# Mutations in a helical minibinder against the putative glyoxalase PhnB

The target is PhnB, a putative glyoxalase superfamily protein from the Terrabacteria group. Its site combines a largely hydrophobic strand surface with loops bearing nonpolar and acidic side chains.

Target sequence, possibly a single domain: MIKVGSMQLWVHDQDEALRFYTEKVGFEVRHDVTLGDMGDFRWLTVGTPGENFELVLMAIPGEPVMDPQTADEVRKLMAKGFAGTLFLSTDDCRASFKELSGRGVEFNEEPHDTPYGVDAGFRDPSGNSVRLTQPNF

Starting binder, 86 residues: MSRKRRILERLLEQVEEYLEELGKKSPKLRKYLEKMRRRIERLLKDLDDGDADSEEIEASIGFFRSMLWAIRIADRLISDAIRRRQ

The predicted pose of the binder on its target:
């Protein structure tokens, strides 16, 4: 049986992303380990309470893994809005919107009715898109 | 523990394959892969000695999965560009 274990989002600043997802969005740290002998690579993962799924907050790698030109291209595409997208669900989108807005999340799209429920959206500090949906099914 | 040992042994084989195949192309990449090999060898020794840190091993596996994949993608992109120029 195939299961979803984790997915990755590239982030520009791992500390900033960690604060955003934990302090503002309400995720929990699952792993935060730095490998000093590997150029201070930081394995940073977060998840929602009570679930096994992990979101990997990954720094865009440098040499020798990714050359500077390729890394710059990735950053430029992210700045144009072609970063990752994370889909979250909630039992009450309007209540979640008030809670997250009160913590400093700036929504691009406030809660609104759609064929599949109430939907809202925001971006993380690196430009990744986050959809917050209260499904009607 | 024996599952983590098998994973690390398989990753060691993969790093050694990368060293043989890709390490000749870039001194920086070869040094990086040699560091990876040394880390895997240390983790295997820690398991044998009963000193294993489970959190460090899990983070290391995450690192190897992520970076070895990125290295393979980068190598494929360079190879494709060379073929197109010829």
């Amino acid at each position: 049986m195939i299961k979803v274990g984790s997915m990755q989002l590239w982030v520009h600043d791992q500390d900033e992303a960690l604060r955003f997802y934990t302090e503002k969005v309400g995720f929990e740290v699952r792993h935060d380990v730095t490998l000093g002998d590997m150029g201070d690579f930081r394995w940073l993962t977060v998840g929602t309470p009570g679930e096994n799924f992990e979101l990997v907050l990954m720094a865009i790698p440098g040499e020798p893994v990714m050359d500077p030109q390729t890394a710059d291209e990735v950053r430029k595409l992210m700045a144009k809005g072609f970063a990752g997208t994370l889909f979250l669900s909630t039992d009450d989108c309007r209540a979640s919107f008030k809670e997250l807005s009160g913590r400093g999340v700036e929504f691009n799209e406030e809660p609104h009715d759609t064929p599949y429920g109430v939907d809202a959206g925001f971006r993380d500090p690196s430009g990744n898109s986050v959809r917050l949906t209260q499904p009607n099914f | 523990m024996s599952r983590k040992r098998r994973i690390l042994e398989r990753l060691l084989e993969q790093v050694e394959e990368y060293l043989e195949e890709l390490g000749k192309k870039s001194p920086k990449l070869r040094k990086y892969l040699e560091k990876m090999r040394r880390r895997i060898e240390r983790l295997l020794k820690d398991l044998d000695d009963g000193d294993a840190d489970s959190e460090e091993i899990e983070a290391s596996i995450g690192f190897f999965r992520s970076m070895l994949w990125a290295i393979r993608i980068a190598d494929r992109l360079i190879s494709d560009a060379i073929r197109r120029r010829q």

All structures and outcomes here are computed, and no affinity has been measured.

Initially, binder helix 2 meets the target loops through K28, L29, Y32, K35 and R39. Helix 3 lays E55, A59, F63, M67 and I71 across the strands and adjoining loops. Each round mutates the running best, and mutations carry forward only when the modelled interface improves. Mutated positions always belong to the binder.

## Round 1: L29A and F63M

With L29A and F63M, the modelled interface is essentially unchanged. Alanine gives up most of leucine's contact with target P64, while methionine covers the same target residues as phenylalanine: L35, M38 and F41. A flexible hydrophobic side chain appears tolerable there in this pairing.

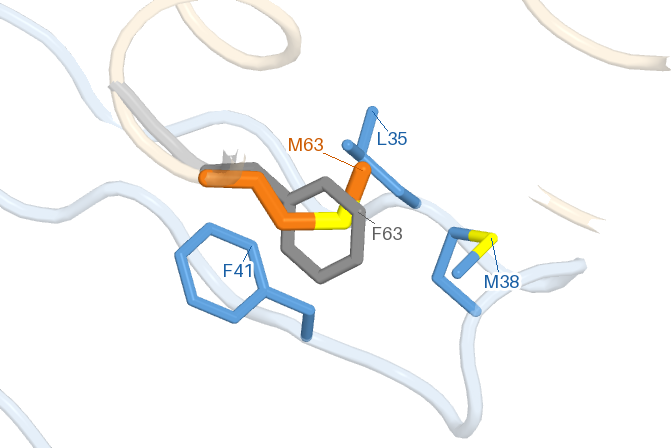
F63M is shown with the old side chain in gray, the new in orange, and target L35, M38 and F41 in blue. In every panel, a dashed line is a polar contact in that particular model; the text counts only contacts that most of the models share.

## Round 2: K35E and F63M

Combining K35E with F63M makes the modelled interface deteriorate. Position 35 still rests against target M38, and M63 retains the ring's partners. Reversing a charge near target D37 may be unfavorable, although neither mutation is tested alone.

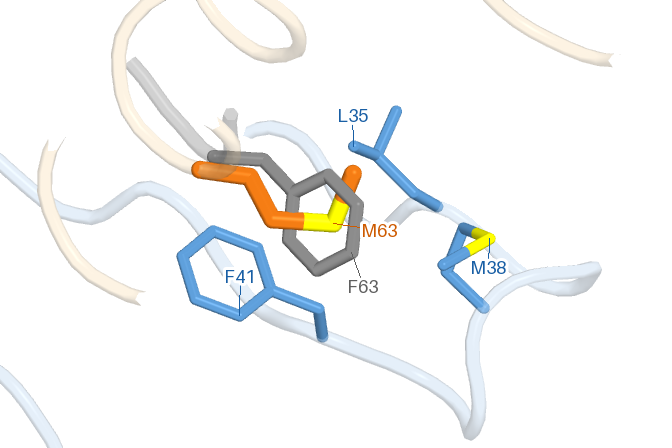
F63M is shown beside target L35, M38 and F41.

## Round 3: Y32N

After Y32N, the modelled interface deteriorates sharply. Tyrosine spans target M38, P64 and V65, whereas the asparagine variant cannot be placed reliably on the target. A small polar side chain probably cannot bridge these nonpolar loop residues.

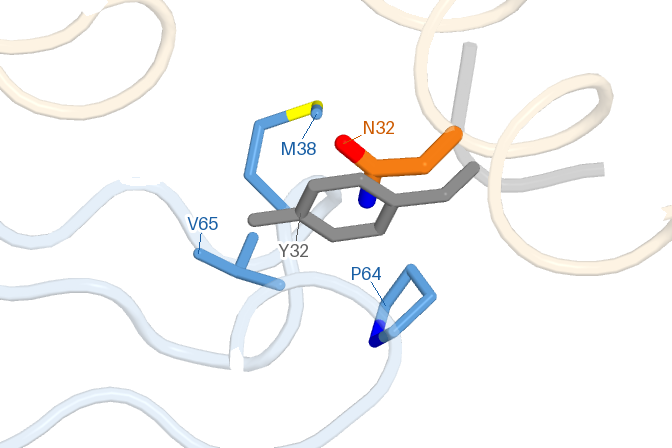
Y32N is shown with target M38, P64 and V65.

## Round 4: A59L

A59L causes a large deterioration in the modelled interface. Alanine sits against the strands at target V33 and W43, and leucine additionally reaches L35, while binder E55 loses its contact with V33. The extra bulk plausibly prevents helix 3 from seating closely.

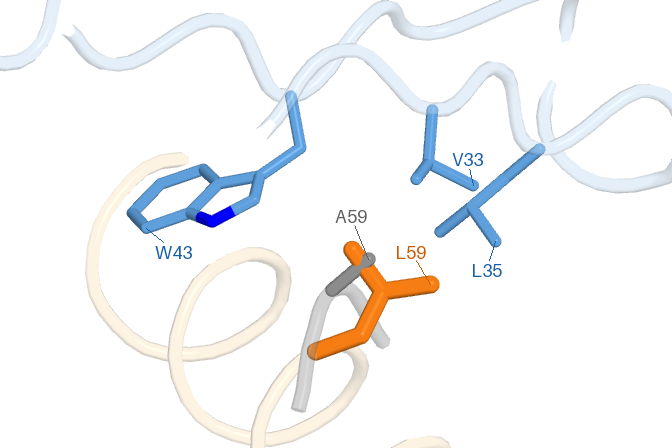
A59L is shown against target V33, L35 and W43.

## Round 5: K35M

The mutation is K35M, and the modelled interface deteriorates. Methionine preserves the contact with target M38, but binder Y32 loses its own. Since glutamate also appears in a poorer variant, position 35 may benefit from a positive charge near target D37.

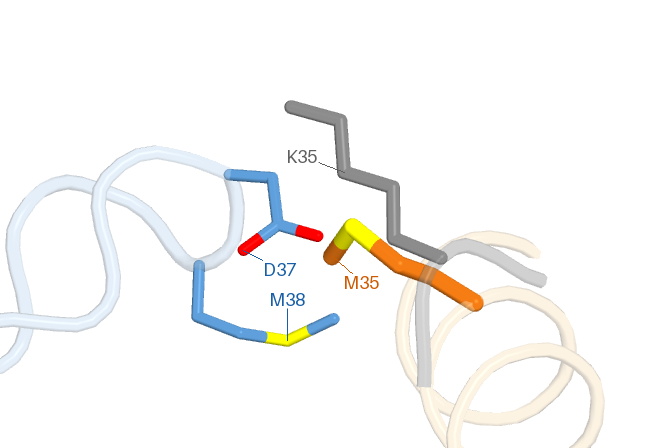
K35M is shown beside target D37 and M38.

## Round 6: K35R and I40V

With K35R and I40V, the modelled interface improves, and both enter the running best. Arginine stays against target M38 and adds a hydrogen bond to the D37 backbone, while binder M36 also meets M38. Position 40, in helix 2, has no persistent target contact before or after. Arginine's long, positive, hydrogen-donating side chain offers a plausible explanation, but the two effects are not separated.

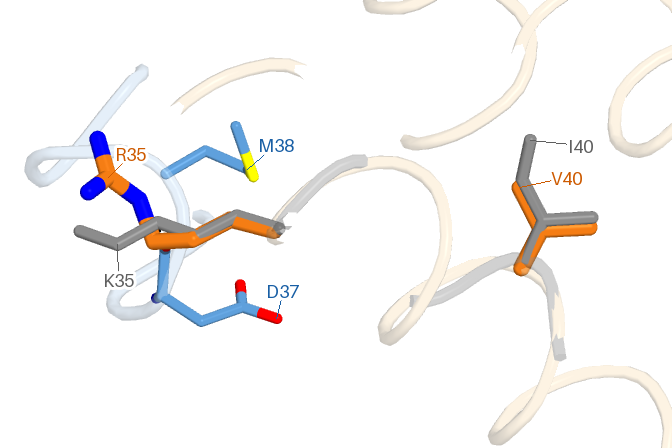
K35R and I40V are shown with target D37 and M38.

## Round 7: D46E

D46E leaves the modelled interface much as it was. This helix 2 position keeps its charge, and neither acid engages the target steadily.

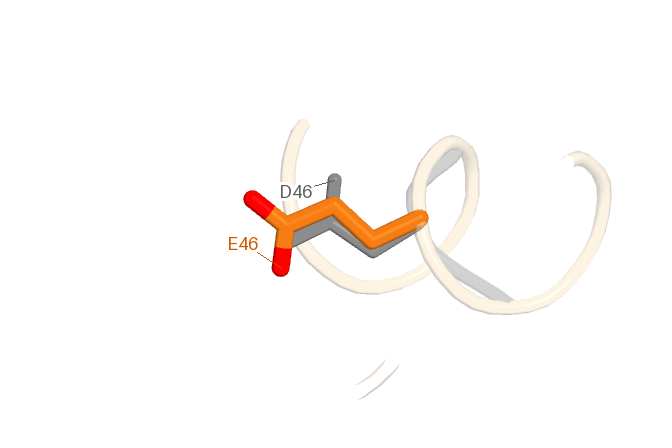
D46E is shown, with no target residue near enough to draw.

## Round 8: Y32L and A59V

Under Y32L and A59V, the modelled interface deteriorates severely. L32 keeps target P64 but loses M38 and V65, and V59 adds target H31 to alanine's partners. Binder E58 also approaches the like-charged target E54. Lost aromatic coverage and crowding at the strands could both contribute, consistent with rounds 3 and 4.

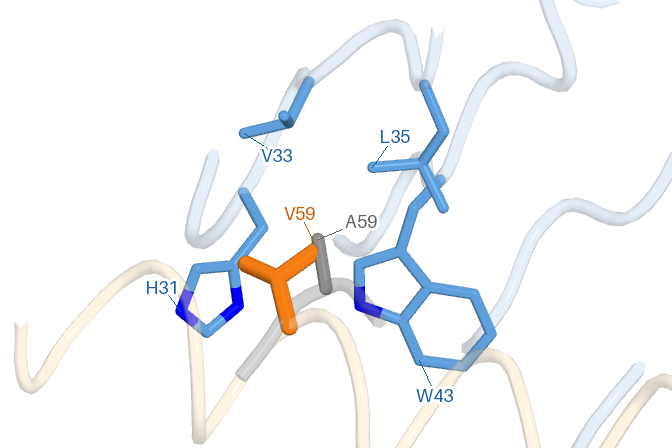
A59V is shown among target H31, V33, L35 and W43.

## Round 9: A70L

A70L improves the modelled interface and is carried forward. On helix 3, alanine only grazes target V65, whereas leucine packs against it. Binder S66 also gains contact with target M58, though binder M36 leaves target M38. The larger nonpolar side chain probably fills spare room beside the loop.

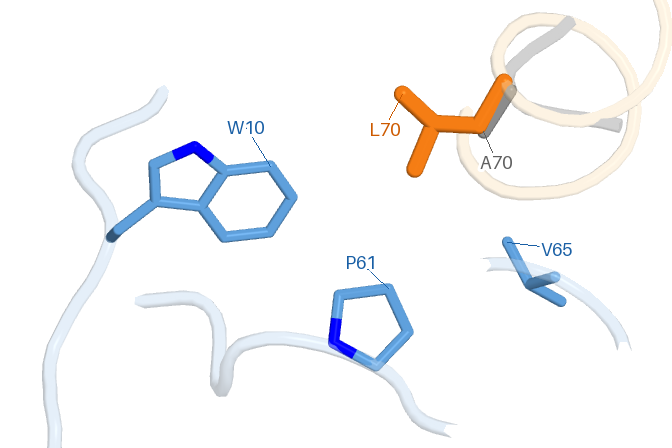
A70L is shown with target W10, P61 and V65.

## Round 10: R35A and A59I

When R35A accompanies A59I, the modelled interface deteriorates greatly. A35 still touches target M38 but loses the hydrogen bond to D37. Like valine, I59 reaches target H31, and binder E58 again nears target E54. The missing arginine, the branched bulk, or both may be responsible.

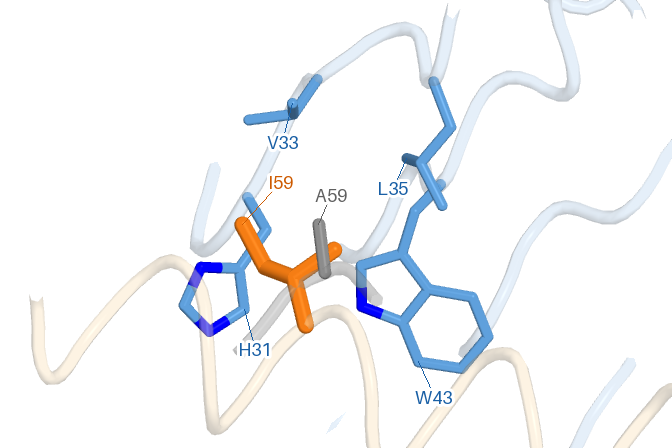
A59I is shown against target H31, V33, L35 and W43.

## Round 11: E56K and G62L

E56K with G62L brings a steep deterioration of the modelled interface. On helix 3, position 56 now brushes target V33, and leucine presses on target W43, which glycine hardly reached. Crowding over the strands is plausible, but the charge reversal cannot be excluded.

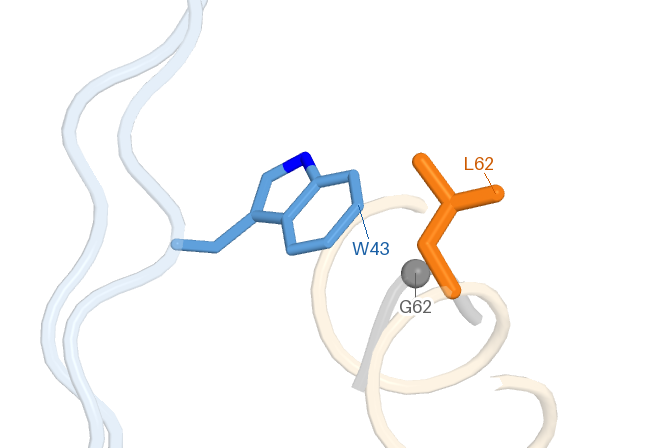
G62L is shown beside target W43.

## Round 12: R3E

Following R3E, the modelled interface holds steady. Neither residue at this helix 1 position makes lasting target contact, which probably explains the tolerance of a reversed charge.

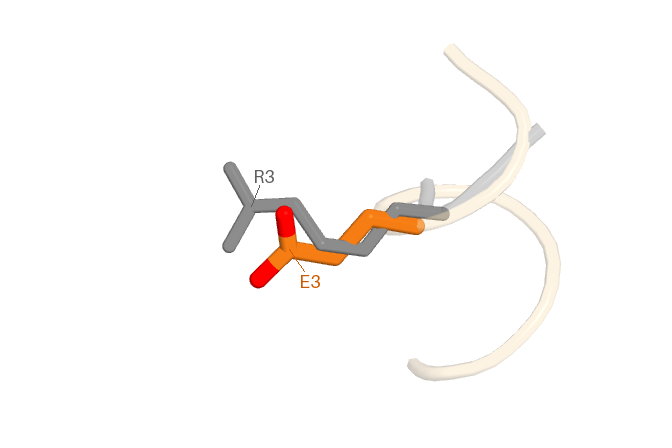
R3E is shown, with no target residue within drawing range.

## Round 13: K28A

K28A makes little difference to the modelled interface. The salt bridge to target E63 disappears, leaving only a glancing contact with P64. That ion pair seems dispensable, as solvent-exposed ones often are.

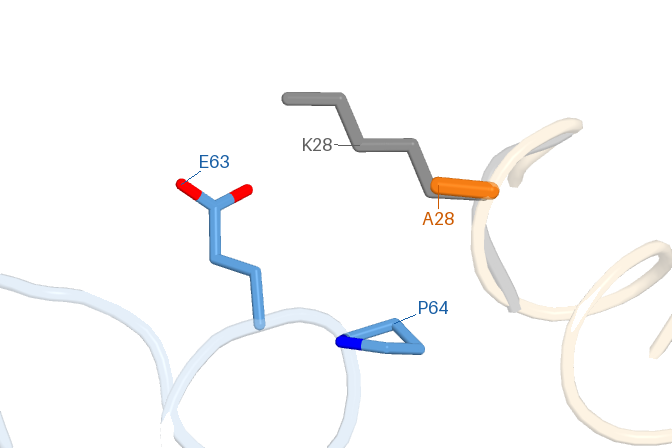
K28A is shown near target E63 and P64.

## Round 14: R39L

With R39L, the modelled interface neither improves nor deteriorates appreciably. Arginine's contact with target L35 and salt bridge to D37 give way to packing against D37 and M38. The new packing may offset both the lost ion pair and the approach of binder E56 to the like-charged D37.

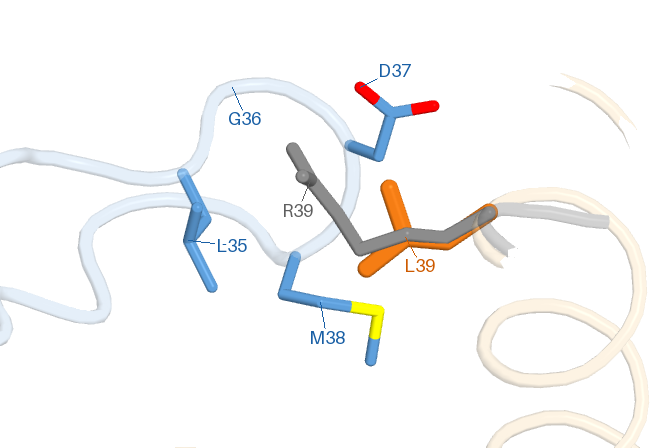
R39L is shown along target L35, G36, D37 and M38.

## Round 15: S60D

On introducing S60D, the modelled interface deteriorates. Serine, on helix 3, scarcely reaches target L35, while aspartate lies against it. Placing a carboxylate on a hydrophobic side chain probably costs more in lost hydration than the contact returns.

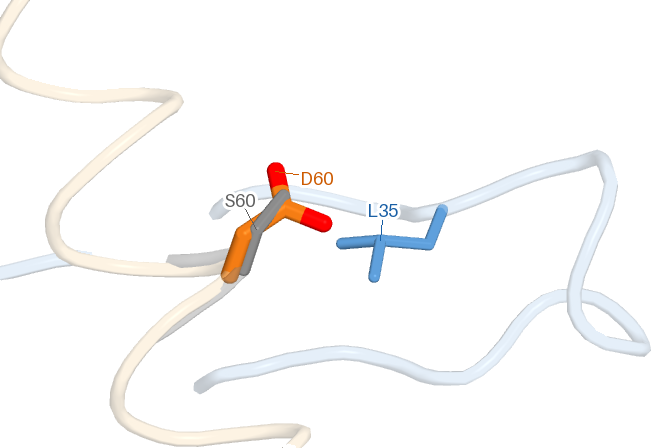
S60D is shown next to target L35.

## Round 16: E58D and F63Y

E58D and F63Y together cause the modelled interface to deteriorate. The shorter acid on helix 3 largely withdraws from target H31. Tyrosine keeps target L35, M38 and F41 but brings a hydroxyl to this nonpolar patch. Either change could account for the loss.

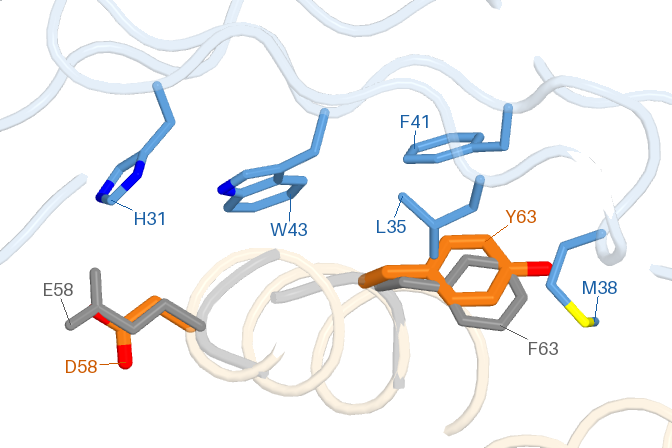
F63Y and E58D are shown with target H31, L35, M38, F41 and W43.

## Round 17: E55L and F63V

For E55L with F63V, the modelled interface deteriorates. Position 55 remains in marginal contact with target H31 and V33. Valine retains target L35 and F41 but trades M38 for W43, suggesting that it is too short to replace the ring, although its effect is not isolated.

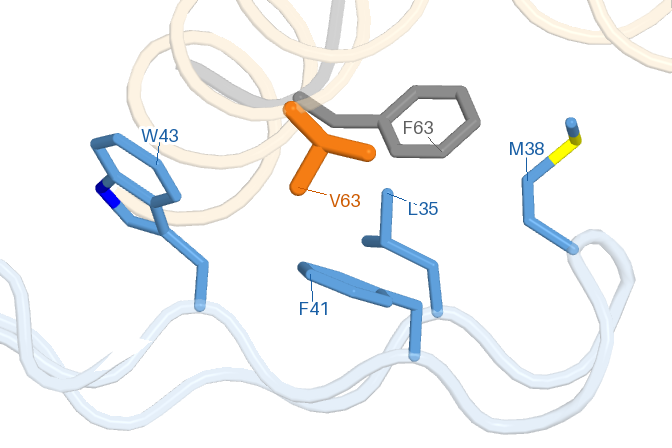
F63V is shown among target L35, M38, F41 and W43.

## Round 18: D49R and E55P

D49R and E55P leave the modelled interface about level. Position 49, in helix 2, forms no stable target contact either way, and P55 just skims target V33. Proline may be tolerated because it lies near the start of helix 3.

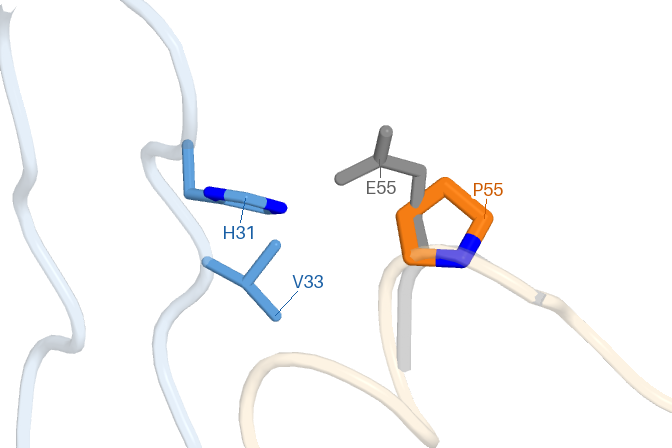
E55P is shown near target H31 and V33.

## Round 19: A74Q and A81R

With A74Q and A81R, the modelled interface improves, and both are kept. Neither helix 3 alanine engaged the target steadily. Q74 lies along target V65, M66 and D67, hydrogen bonding to the backbone and side chain of D67. R81 forms a salt bridge with D67 and a hydrogen bond to target T70, which binder L77 now also touches. The longer polar side chains appear to extend the interface, though their separate shares are unknown.

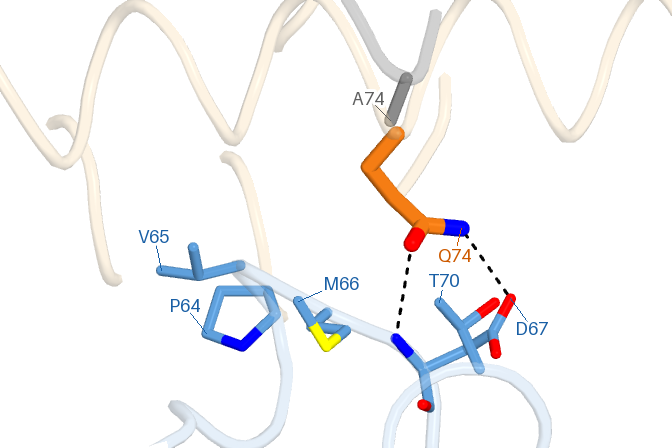
A74Q is shown with target P64, V65, M66, D67 and T70.

## K35R, I40V, A70L, A74Q and A81R combined

The best design overall comes from round 19 and carries these five mutations. Its interface is confidently predicted and greatly improved over the starting model.

Final binder: MSRKRRILERLLEQVEEYLEELGKKSPKLRKYLERMRRRVERLLKDLDDGDADSEEIEASIGFFRSMLWLIRIQDRLISDRIRRRQ

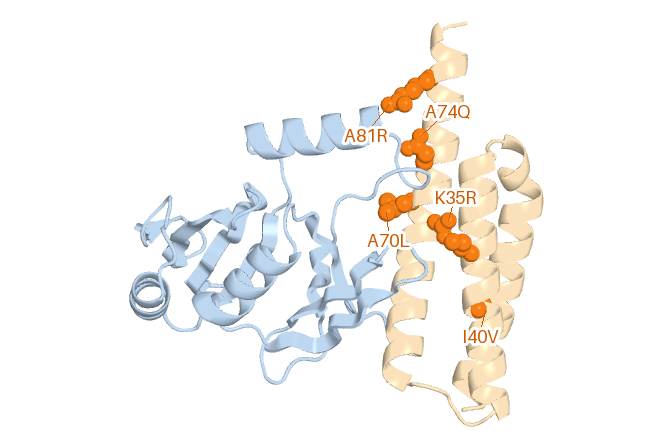
The final complex is shown with the target in pale blue, the binder in pale orange and the mutated side chains as orange spheres.

## What this target wants from a binder

The predictions favor a hydrophobic core. An aromatic residue at binder position 32 bridges target M38, P64 and V65, and a large nonpolar residue at 63 covers target L35, M38 and F41. Binder M67, L70 and I71 gather around target V65.

Around that core, the models favor long hydrogen-bond donors facing the target's aspartates: a positive residue at binder position 35 near D37, and the Q74 and R81 pair near D67. The salt bridges from binder K28 and R39 each appear replaceable.

Where helix 3 crosses target V33 and W43, the predictions favor small residues, namely alanine at binder position 59 and possibly glycine at 62. They disfavor added bulk there even when it creates contacts, as well as an acid at binder position 60, loss of the positive charge at 35, and loss of the ring at 32.